# A minibinder against arsenate reductase, change by change

Target, arsenate reductase from Actinomycetes (possibly one domain of it): MRPDACTLPTAEVPMRLAEFDALLATARLRDRTGSTRLRLVLDAPIETVRDLAARESECCSFFDFGVTPLGDVVEVTVTVPPAYVGVLDALAAR

Starting minibinder: GRRRFSRRTVRRIERLIRALLRDDPEFREEFLRLFRRYWRARRRAARGGAAARREARRALEELERFLEENDETYRAYMVLLRLVWFLRPQ

Predicted starting complex, target first:
């Protein structure tokens, strides 16, 4: 794995974690659909979700976020390569 | 929500650490030592006790400092940084 373009400074990481936690707190559903895949249904503004997902993908290209409207809520799929399932485990446990 | 990590998760994480740091044994073994300290404290915290929870937090902070002190390696191991941050108790 080589996140060549990812340069998030250490000082900004706590703010990014708080954003993840805020969105995860809105989850109506958390479904671990496989070892490499997590499905979330979030009661949050889709623009907020898309912005976080885009910024995280720029920083950590091993995450593959799919963000789709689902009626009045937002579906998010988080996919990682098999080597990274431990990171997804940690995210899913929050 | 505080969550207990399964043995499967621990094995997956250690496998990733070894794969990412395969060619840097000194850094790998130090990171694993700090990471095992975290797991032991986290297991004690699962049985209760504010002291054990504080120790787990201190262990994660030491891991973060270790990553920061190795800035060149830090960029190569962004995955490890995400792992450490996602492991923080809420």
């Amino acid at each position: 794995m080589r996140p060549d373009a990812c340069t998030l400074p250490t000082a900004e990481v706590p703010m990014r974690l708080a954003e993840f936690d805020a969105l995860l707190a809105t989850a109506r559903l958390r479904d671990r659909t496989g070892s490499t895949r997590l499905r979330l249904v979030l009661d949050a503004p889709i623009e907020t979700v898309r912005d976080l997902a885009a910024r995280e993908s720029e920083c950590c290209s091993f995450f593959d976020f799919g963000v789709t409207p689902l009626g009045d809520v937002v579906e998010v799929t988080v996919t990682v390569p098999p080597a990274y399932v431990g990171v997804l485990d940690a995210l899913a446990a929050r | 929500g505080r969550r207990r990590f399964s043995r499967r998760t621990v094995r997956r994480i250690e496998r990733l650490i070894r794969a990412l740091l395969r060619d840097d044994p000194e850094f790998r073994e130090e990171f694993l030592r700090l990471f095992r300290r975290y797991w032991r404290a986290r297991r004690r915290a699962a049985r209760g006790g504010a002291a054990a929870r504080r120790e787990a937090r201190r262990a994660l902070e030491e891991l973060e400092r270790f990553l920061e002190e190795n800035d060149e390696t830090y960029r190569a191991y962004m995955v490890l940084l995400r792992l450490v941050w996602f492991l923080r108790p809420q």

The site is largely helical. The binder's helix 4 lies against a hydrophobic patch that includes the target's Leu17, Phe20, Phe63, Ala90 and Leu91, with Glu56 and Arg94 nearby. Its helix 1 runs past the target's Tyr84 to Asp89. All structures and effects here are computed rather than measured, each effect coming from a comparison of predicted interfaces. The parent sequence is the best design at the time of each step.

## 1. L81R

Provided L81R is present, the binder's hold on the target is predicted to loosen. The binder's Leu81, in helix 4, rests on the target's Val13. With arginine no reliable pose emerges, perhaps because a charged group makes a poor partner for valine.

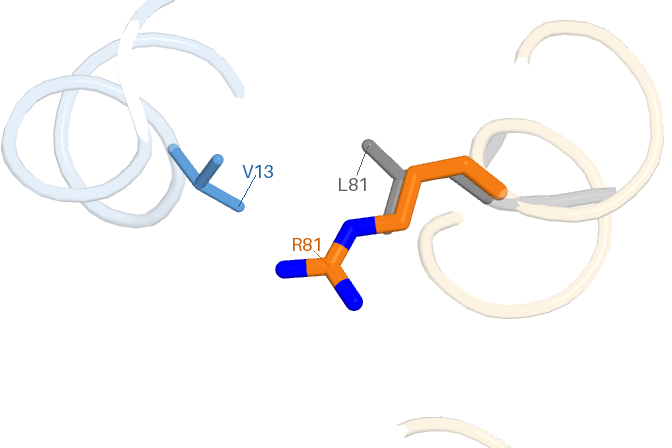
L81R beside target Val13, with the old side chain gray, the new one orange and the target blue. In every panel, a dashed line is a polar contact in that particular model; the description keeps to bonds found in a majority of the models.

## 2. Y74L

Against the target, the Y74L form is predicted to perform worse than the parent sequence. The binder's loop residue Tyr74 has no persistent target contact, yet the variant's placement becomes uncertain. The contacts do not explain this.

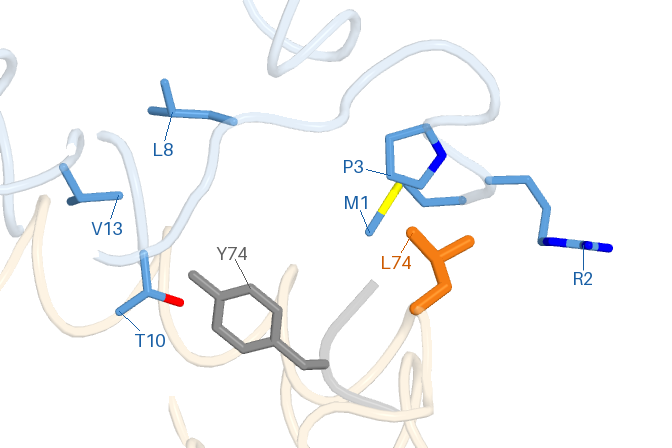
Y74L overlaid on the parent's pose, near target Pro3, Leu8 and Thr10.

## 3. F5D, E68L, R82Q and L83M

With F5D, E68L, R82Q and L83M, the modelled association seems to deteriorate. In the parent, binder Phe5 touches target Ala93, Glu68 touches Thr10, Arg82 forms a salt bridge with Glu56, and Leu83 grazes Gly86 and Ala90. The variant has no dependable pose, and no single change can be blamed.

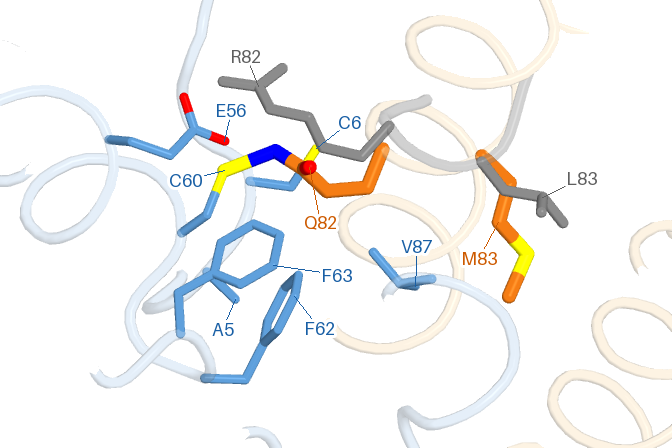
R82Q and L83M near target Glu56, Cys60, Phe62 and Val87.

## 4. R82E

R82E in the binder: likely a poorer binder than the parent sequence, by prediction. The binder's Arg82 packs against the target's Cys60 and pairs with Glu56, despite the nearby positive charge of Arg16. Glutamate would put acid against acid, which may be why no clear pose forms.

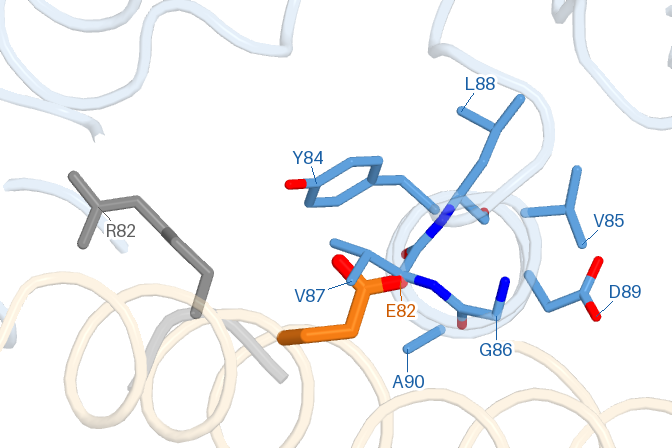
R82E overlaid on the parent's pose, with target Tyr84 to Ala90.

## 5. R3M

Predicted affinity following R3M, with the parent sequence as reference, decreases. The binder's Arg3, in the opening loop, leans on the target's Ala93. Methionine leaves the placement unresolved, an effect this small contact hardly explains.

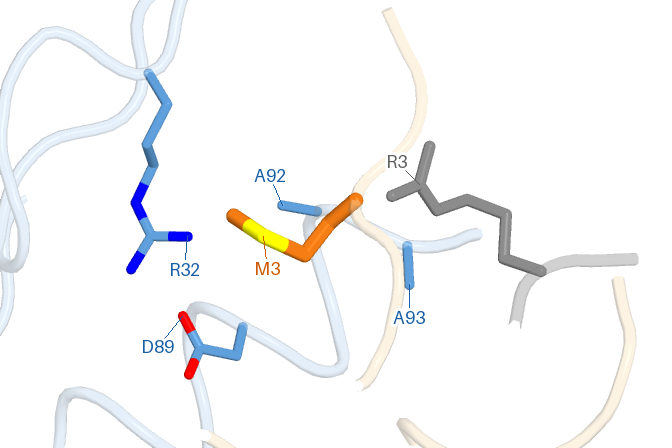
R3M overlaid on the parent's pose, near target Arg32, Asp89 and Ala93.

## 6. R12K, E68Q, W85M and F86Q

Provided R12K, E68Q, W85M and F86Q are present, the hold is expected to loosen. In the parent, binder Arg12 pairs with target Asp89, Glu68 meets Thr10, Trp85 covers Val13 and Pro14, and Phe86 fills the hydrophobic patch. No convincing pose remains. Polar glutamine in that patch is a plausible cause, though it is not tested alone.

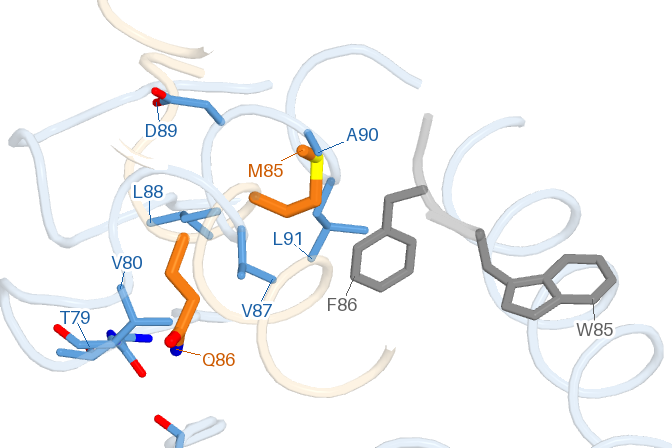
F86Q and W85M overlaid on the parent's pose, with target Phe62, Val87, Ala90 and Leu91.

## 7. R75P

The R75P form is predicted to perform better than the parent sequence, and is carried forward. Neither residue holds a steady target contact from this loop before helix 4, although binder Leu16 now reaches target Gly86. Proline restricts the backbone, so it may help by steadying the approach to the helix.

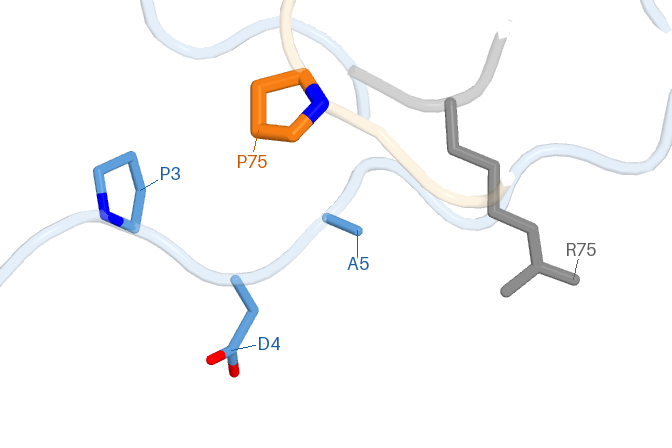
R75P near target Pro3, Asp4 and Ala5, with the old binder overlaid on the new pose.

## 8. W85M

With W85M, the modelled association seems to improve, and the change is kept. In this parent, binder Trp85 packs against target Val13 and makes a backbone hydrogen bond to Arg94. Methionine lacks that bond but spreads across Val13, Arg16, Leu17 and Phe20, its flexible chain perhaps following the helix surface more closely. Binder Tyr77 also gains a hydrogen bond to target Thr10.

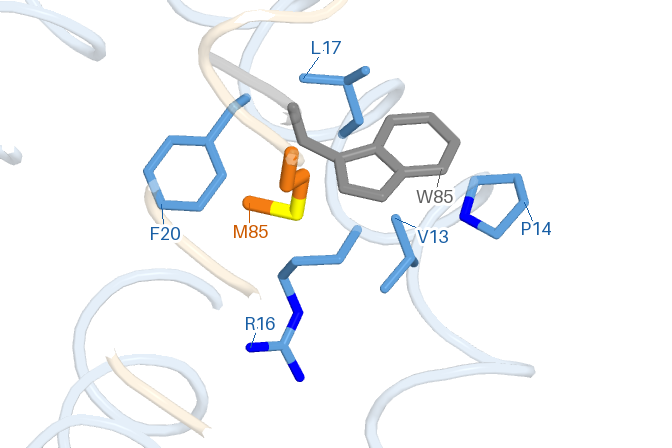
W85M against target Val13, Arg16, Leu17 and Phe20.

## 9. R3M, L20W, Y77F and V79F

R3M, L20W, Y77F and V79F in the binder: a far poorer predicted binder than the parent sequence. Binder Phe77, lacking a hydroxyl, loses the bond to target Thr10, and Phe79 exchanges target Phe62 for Val87 while keeping Tyr84. Binder Trp20 only brushes the target, and Met3 has no lasting contact. The lost bond and added bulk could both contribute.

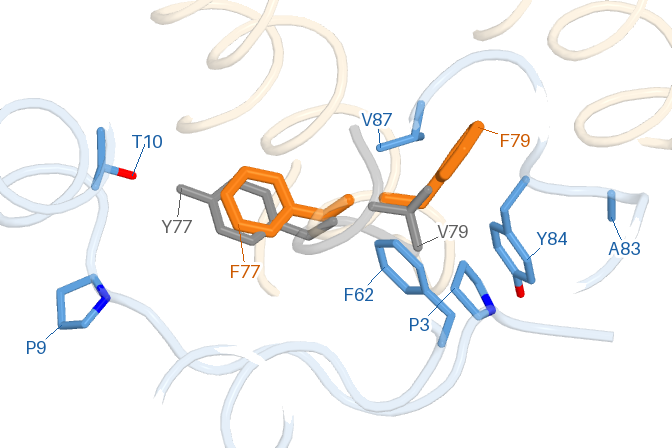
V79F and Y77F near target Thr10, Phe62, Tyr84 and Val87.

## 10. L83F

Predicted affinity following L83F decreases sharply. The binder's Leu83 only skims the target's Gly86 and Ala90. Phenylalanine presses on Ala90, while the bond from binder Tyr77 to target Thr10 disappears. The ring may be too large for this gap, nudging helix 4 out of place.

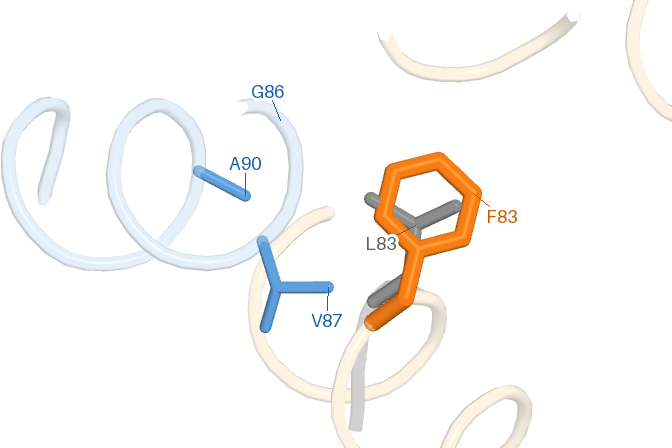
L83F facing target Gly86, Val87 and Ala90.

## 11. M78G, R82Y, M85W and F86L

Provided M78G, R82Y, M85W and F86L are present, the hold is predicted to tighten, and this becomes the parent sequence. The pose shifts. Binder Tyr82 replaces the salt bridge with a hydrogen bond to target Glu56 and packs among Cys6, Leu8, Leu17, Phe62 and Phe63. Tyrosine suits a nonpolar recess with an acid at its edge.

Binder Gly78 gives up methionine's contact with target Cys59, possibly making room. The restored Trp85 covers target Val13, Pro14 and Leu17, and Leu86 sits on Leu17, Ala90 and Leu91; both bond to Arg94 through the backbone. Binder Leu16 and Leu20 reach target Met1, while Leu81 leaves Val13. The gain belongs to the changes as a set.

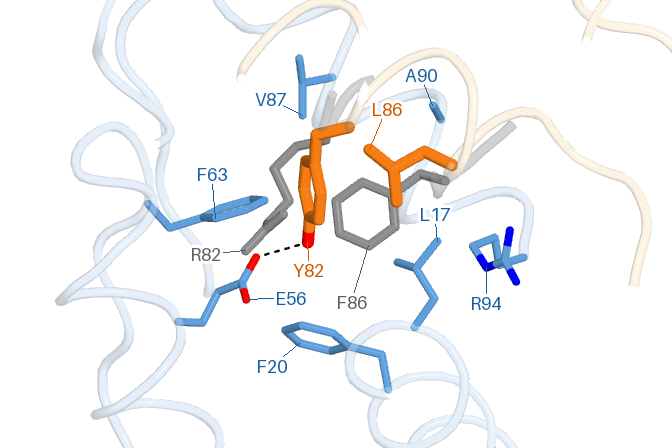
R82Y and F86L among target Leu17, Glu56, Phe63 and Ala90.

## 12. R12V, P75I, Y77L and G78M

The form with R12V, P75I, Y77L and G78M is predicted to perform far worse than the parent sequence, with no trustworthy pose. The changes remove the binder's salt bridge to target Asp89, its hydroxyl for Thr10 and the proline that now rests on Pro3. They also return bulk near target Cys6. Their effects cannot be separated.

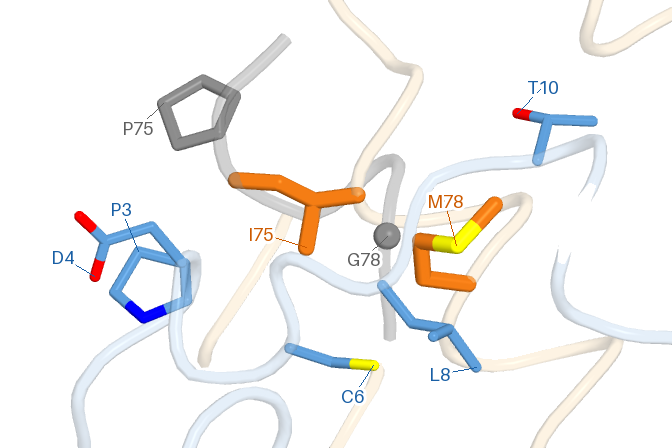
P75I and G78M overlaid on the parent's pose, near target Pro3, Cys6 and Thr10.

## 13. L16V, G78M, Y82F and L86Y

With L16V, G78M, Y82F and L86Y, the modelled association deteriorates greatly, and the pose becomes uncertain. Binder Phe82 cannot hydrogen-bond to target Glu56, and Val16 has less reach toward Met1 and Tyr84. Binder Met78 and Tyr86 may crowd the shifted interface. Any of these could matter.

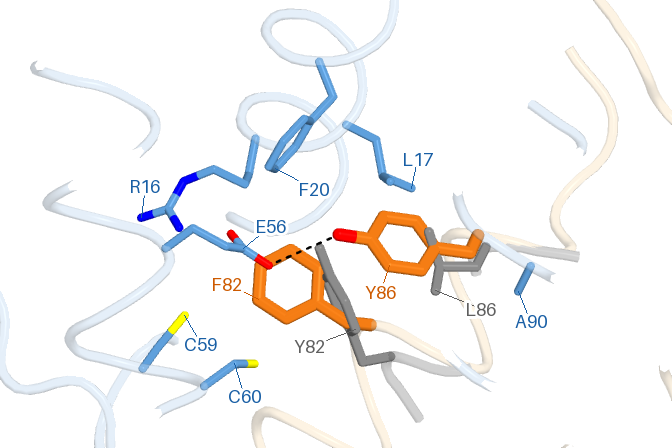
Y82F and L86Y with target Leu17, Phe20, Glu56 and Ala90.

## 14. L16F, A76L, L86F and Q90A

L16F, A76L, L86F and Q90A in the binder: likely a much poorer binder, by prediction. Binder Phe86 covers more of the hydrophobic patch, but Phe16 leaves target Met1, Leu76 makes no stable contact, and Ala90 loses glutamine's bond to target Asp21. The pose moves, parting binder Thr9 from target Asp89. Broader packing in one spot apparently fails to offset losses elsewhere.

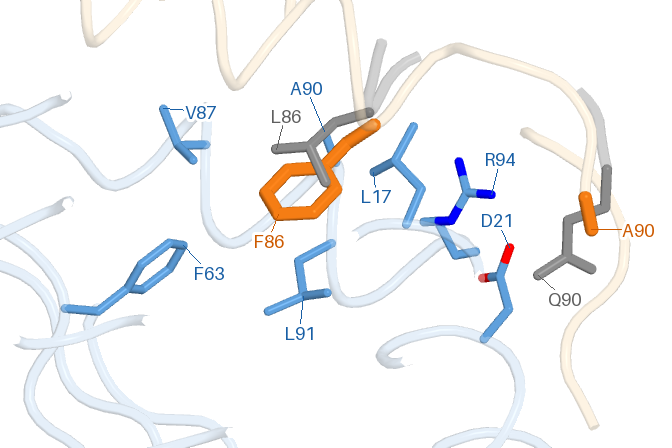
L86F and Q90A with target Leu17, Asp21, Phe63 and Arg94.

## 15. Y77G

Predicted affinity following Y77G decreases. The hydrogen bond from binder Tyr77 to target Thr10 goes, along with the binder's packing on Met1 and Pro3. Tyrosine may help position the target's N-terminal stretch, and glycine could also loosen helix 4.

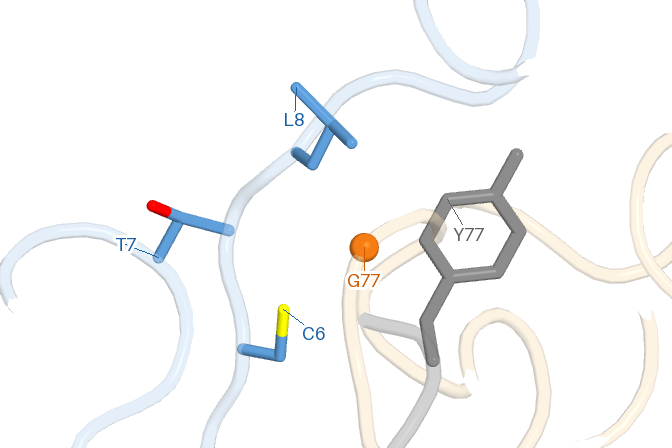
Y77G near target Cys6, Thr7 and Leu8, with the old binder overlaid on the new pose.

## 16. Q90N

Provided Q90N is present, the hold is expected to stay about the same, and the parent sequence is retained. The binder's terminal Gln90 hydrogen-bonds to the target's Asp21 and lies against Arg94. The shorter asparagine keeps only Arg94, suggesting that the peripheral bond adds little.

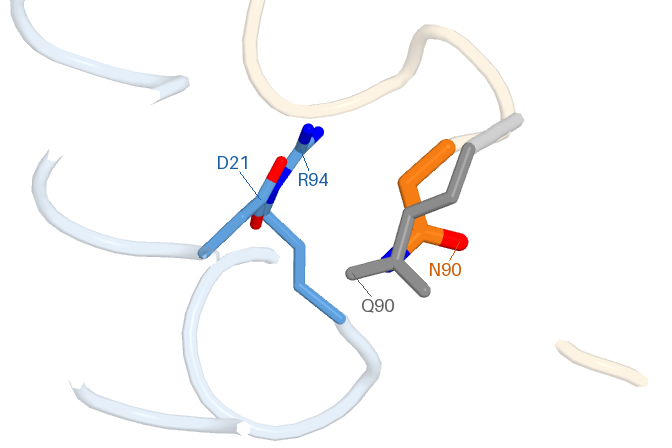
Q90N beside target Asp21 and Arg94.

## 17. T9Y

The T9Y form is predicted to perform far worse than the parent sequence. The binder's Thr9, in helix 1, hydrogen-bonds to the target's Asp89. Tyrosine lies across Asp89, Ala90 and Ala93 but loses the bond, probably because its hydroxyl sits too far from the backbone.

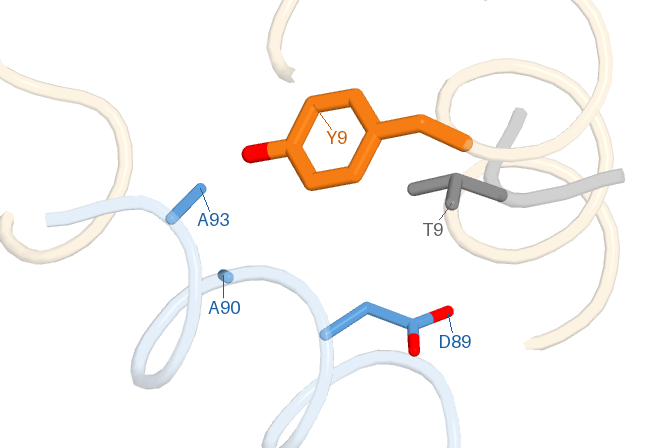
T9Y against target Asp89, Ala90 and Ala93.

## 18. R12E

With R12E, the modelled association seems to weaken. Binder Glu12 keeps arginine's contact with target Val85 but loses the salt bridge to Asp89. That pairing appears to matter more than any relief of repulsion from the target's Arg32.

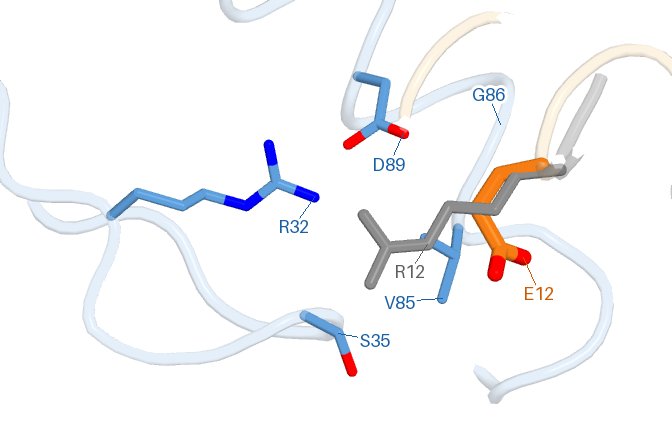
R12E near target Arg32, Val85 and Asp89.

## 19. T9V, I13F, W85F and L86I

T9V, I13F, W85F and L86I in the binder: a far poorer predicted binder, without a settled pose. Binder Val9 has no hydroxyl for target Asp89, Phe13 adds bulk opposite Gly86, and Phe85 and Ile86 reshape the surface that meets Leu17. Their individual shares are unknown.

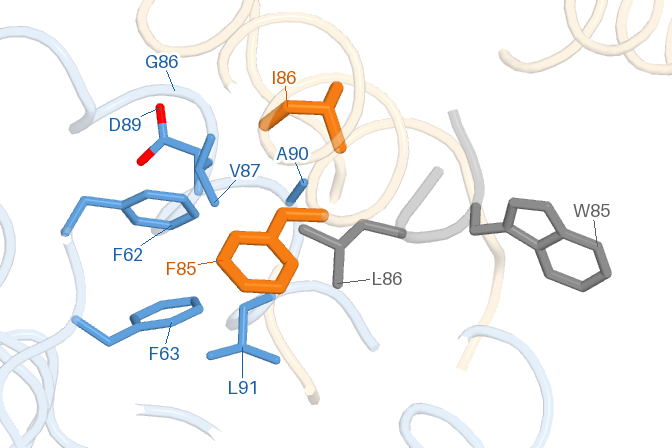
W85F and L86I overlaid on the parent's pose, with target Phe63, Val87, Ala90 and Leu91.

## The final design and the target's preferences

The best design comes from step 11 and carries R75P, M78G, R82Y and F86L. It is predicted to bind far better than the start, through a confidently modelled interface.

Final sequence: GRRRFSRRTVRRIERLIRALLRDDPEFREEFLRLFRRYWRARRRAARGGAAARREARRALEELERFLEENDETYPAYGVLLYLVWLLRPQ

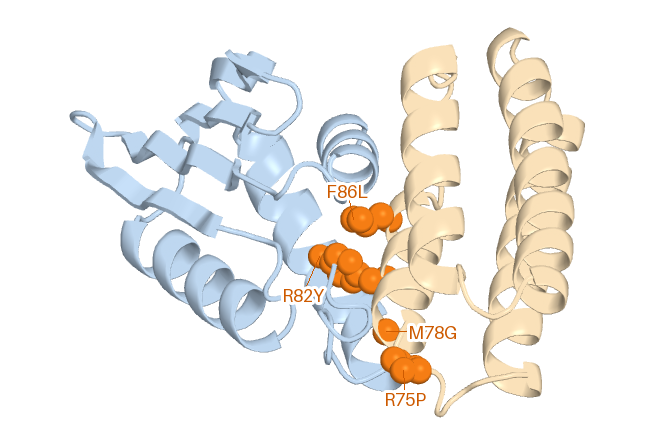
The final complex, with the target pale blue, the binder pale orange and side chains that differ from the start as orange spheres.

The predictions favor a nonpolar face on helix 4: binder Tyr82 reaching target Glu56, with Trp85 and Leu86 around target Leu17 and a small residue at 78, a combination supported only as a set. Methionine also serves at 85 in the earlier pose, and proline is favored at 75. Short hydroxyl-bearing Thr9 and positive Arg12 suit the target's Asp89, while Tyr77 suits its Thr10. Binder position 90 tolerates a shorter amide.

The predictions disfavor acids at binder positions 12 and 82, large rings at 9 and 83, and glycine at 77. In the starting design, they also disfavor arginine at 81, leucine at 74 and methionine at 3.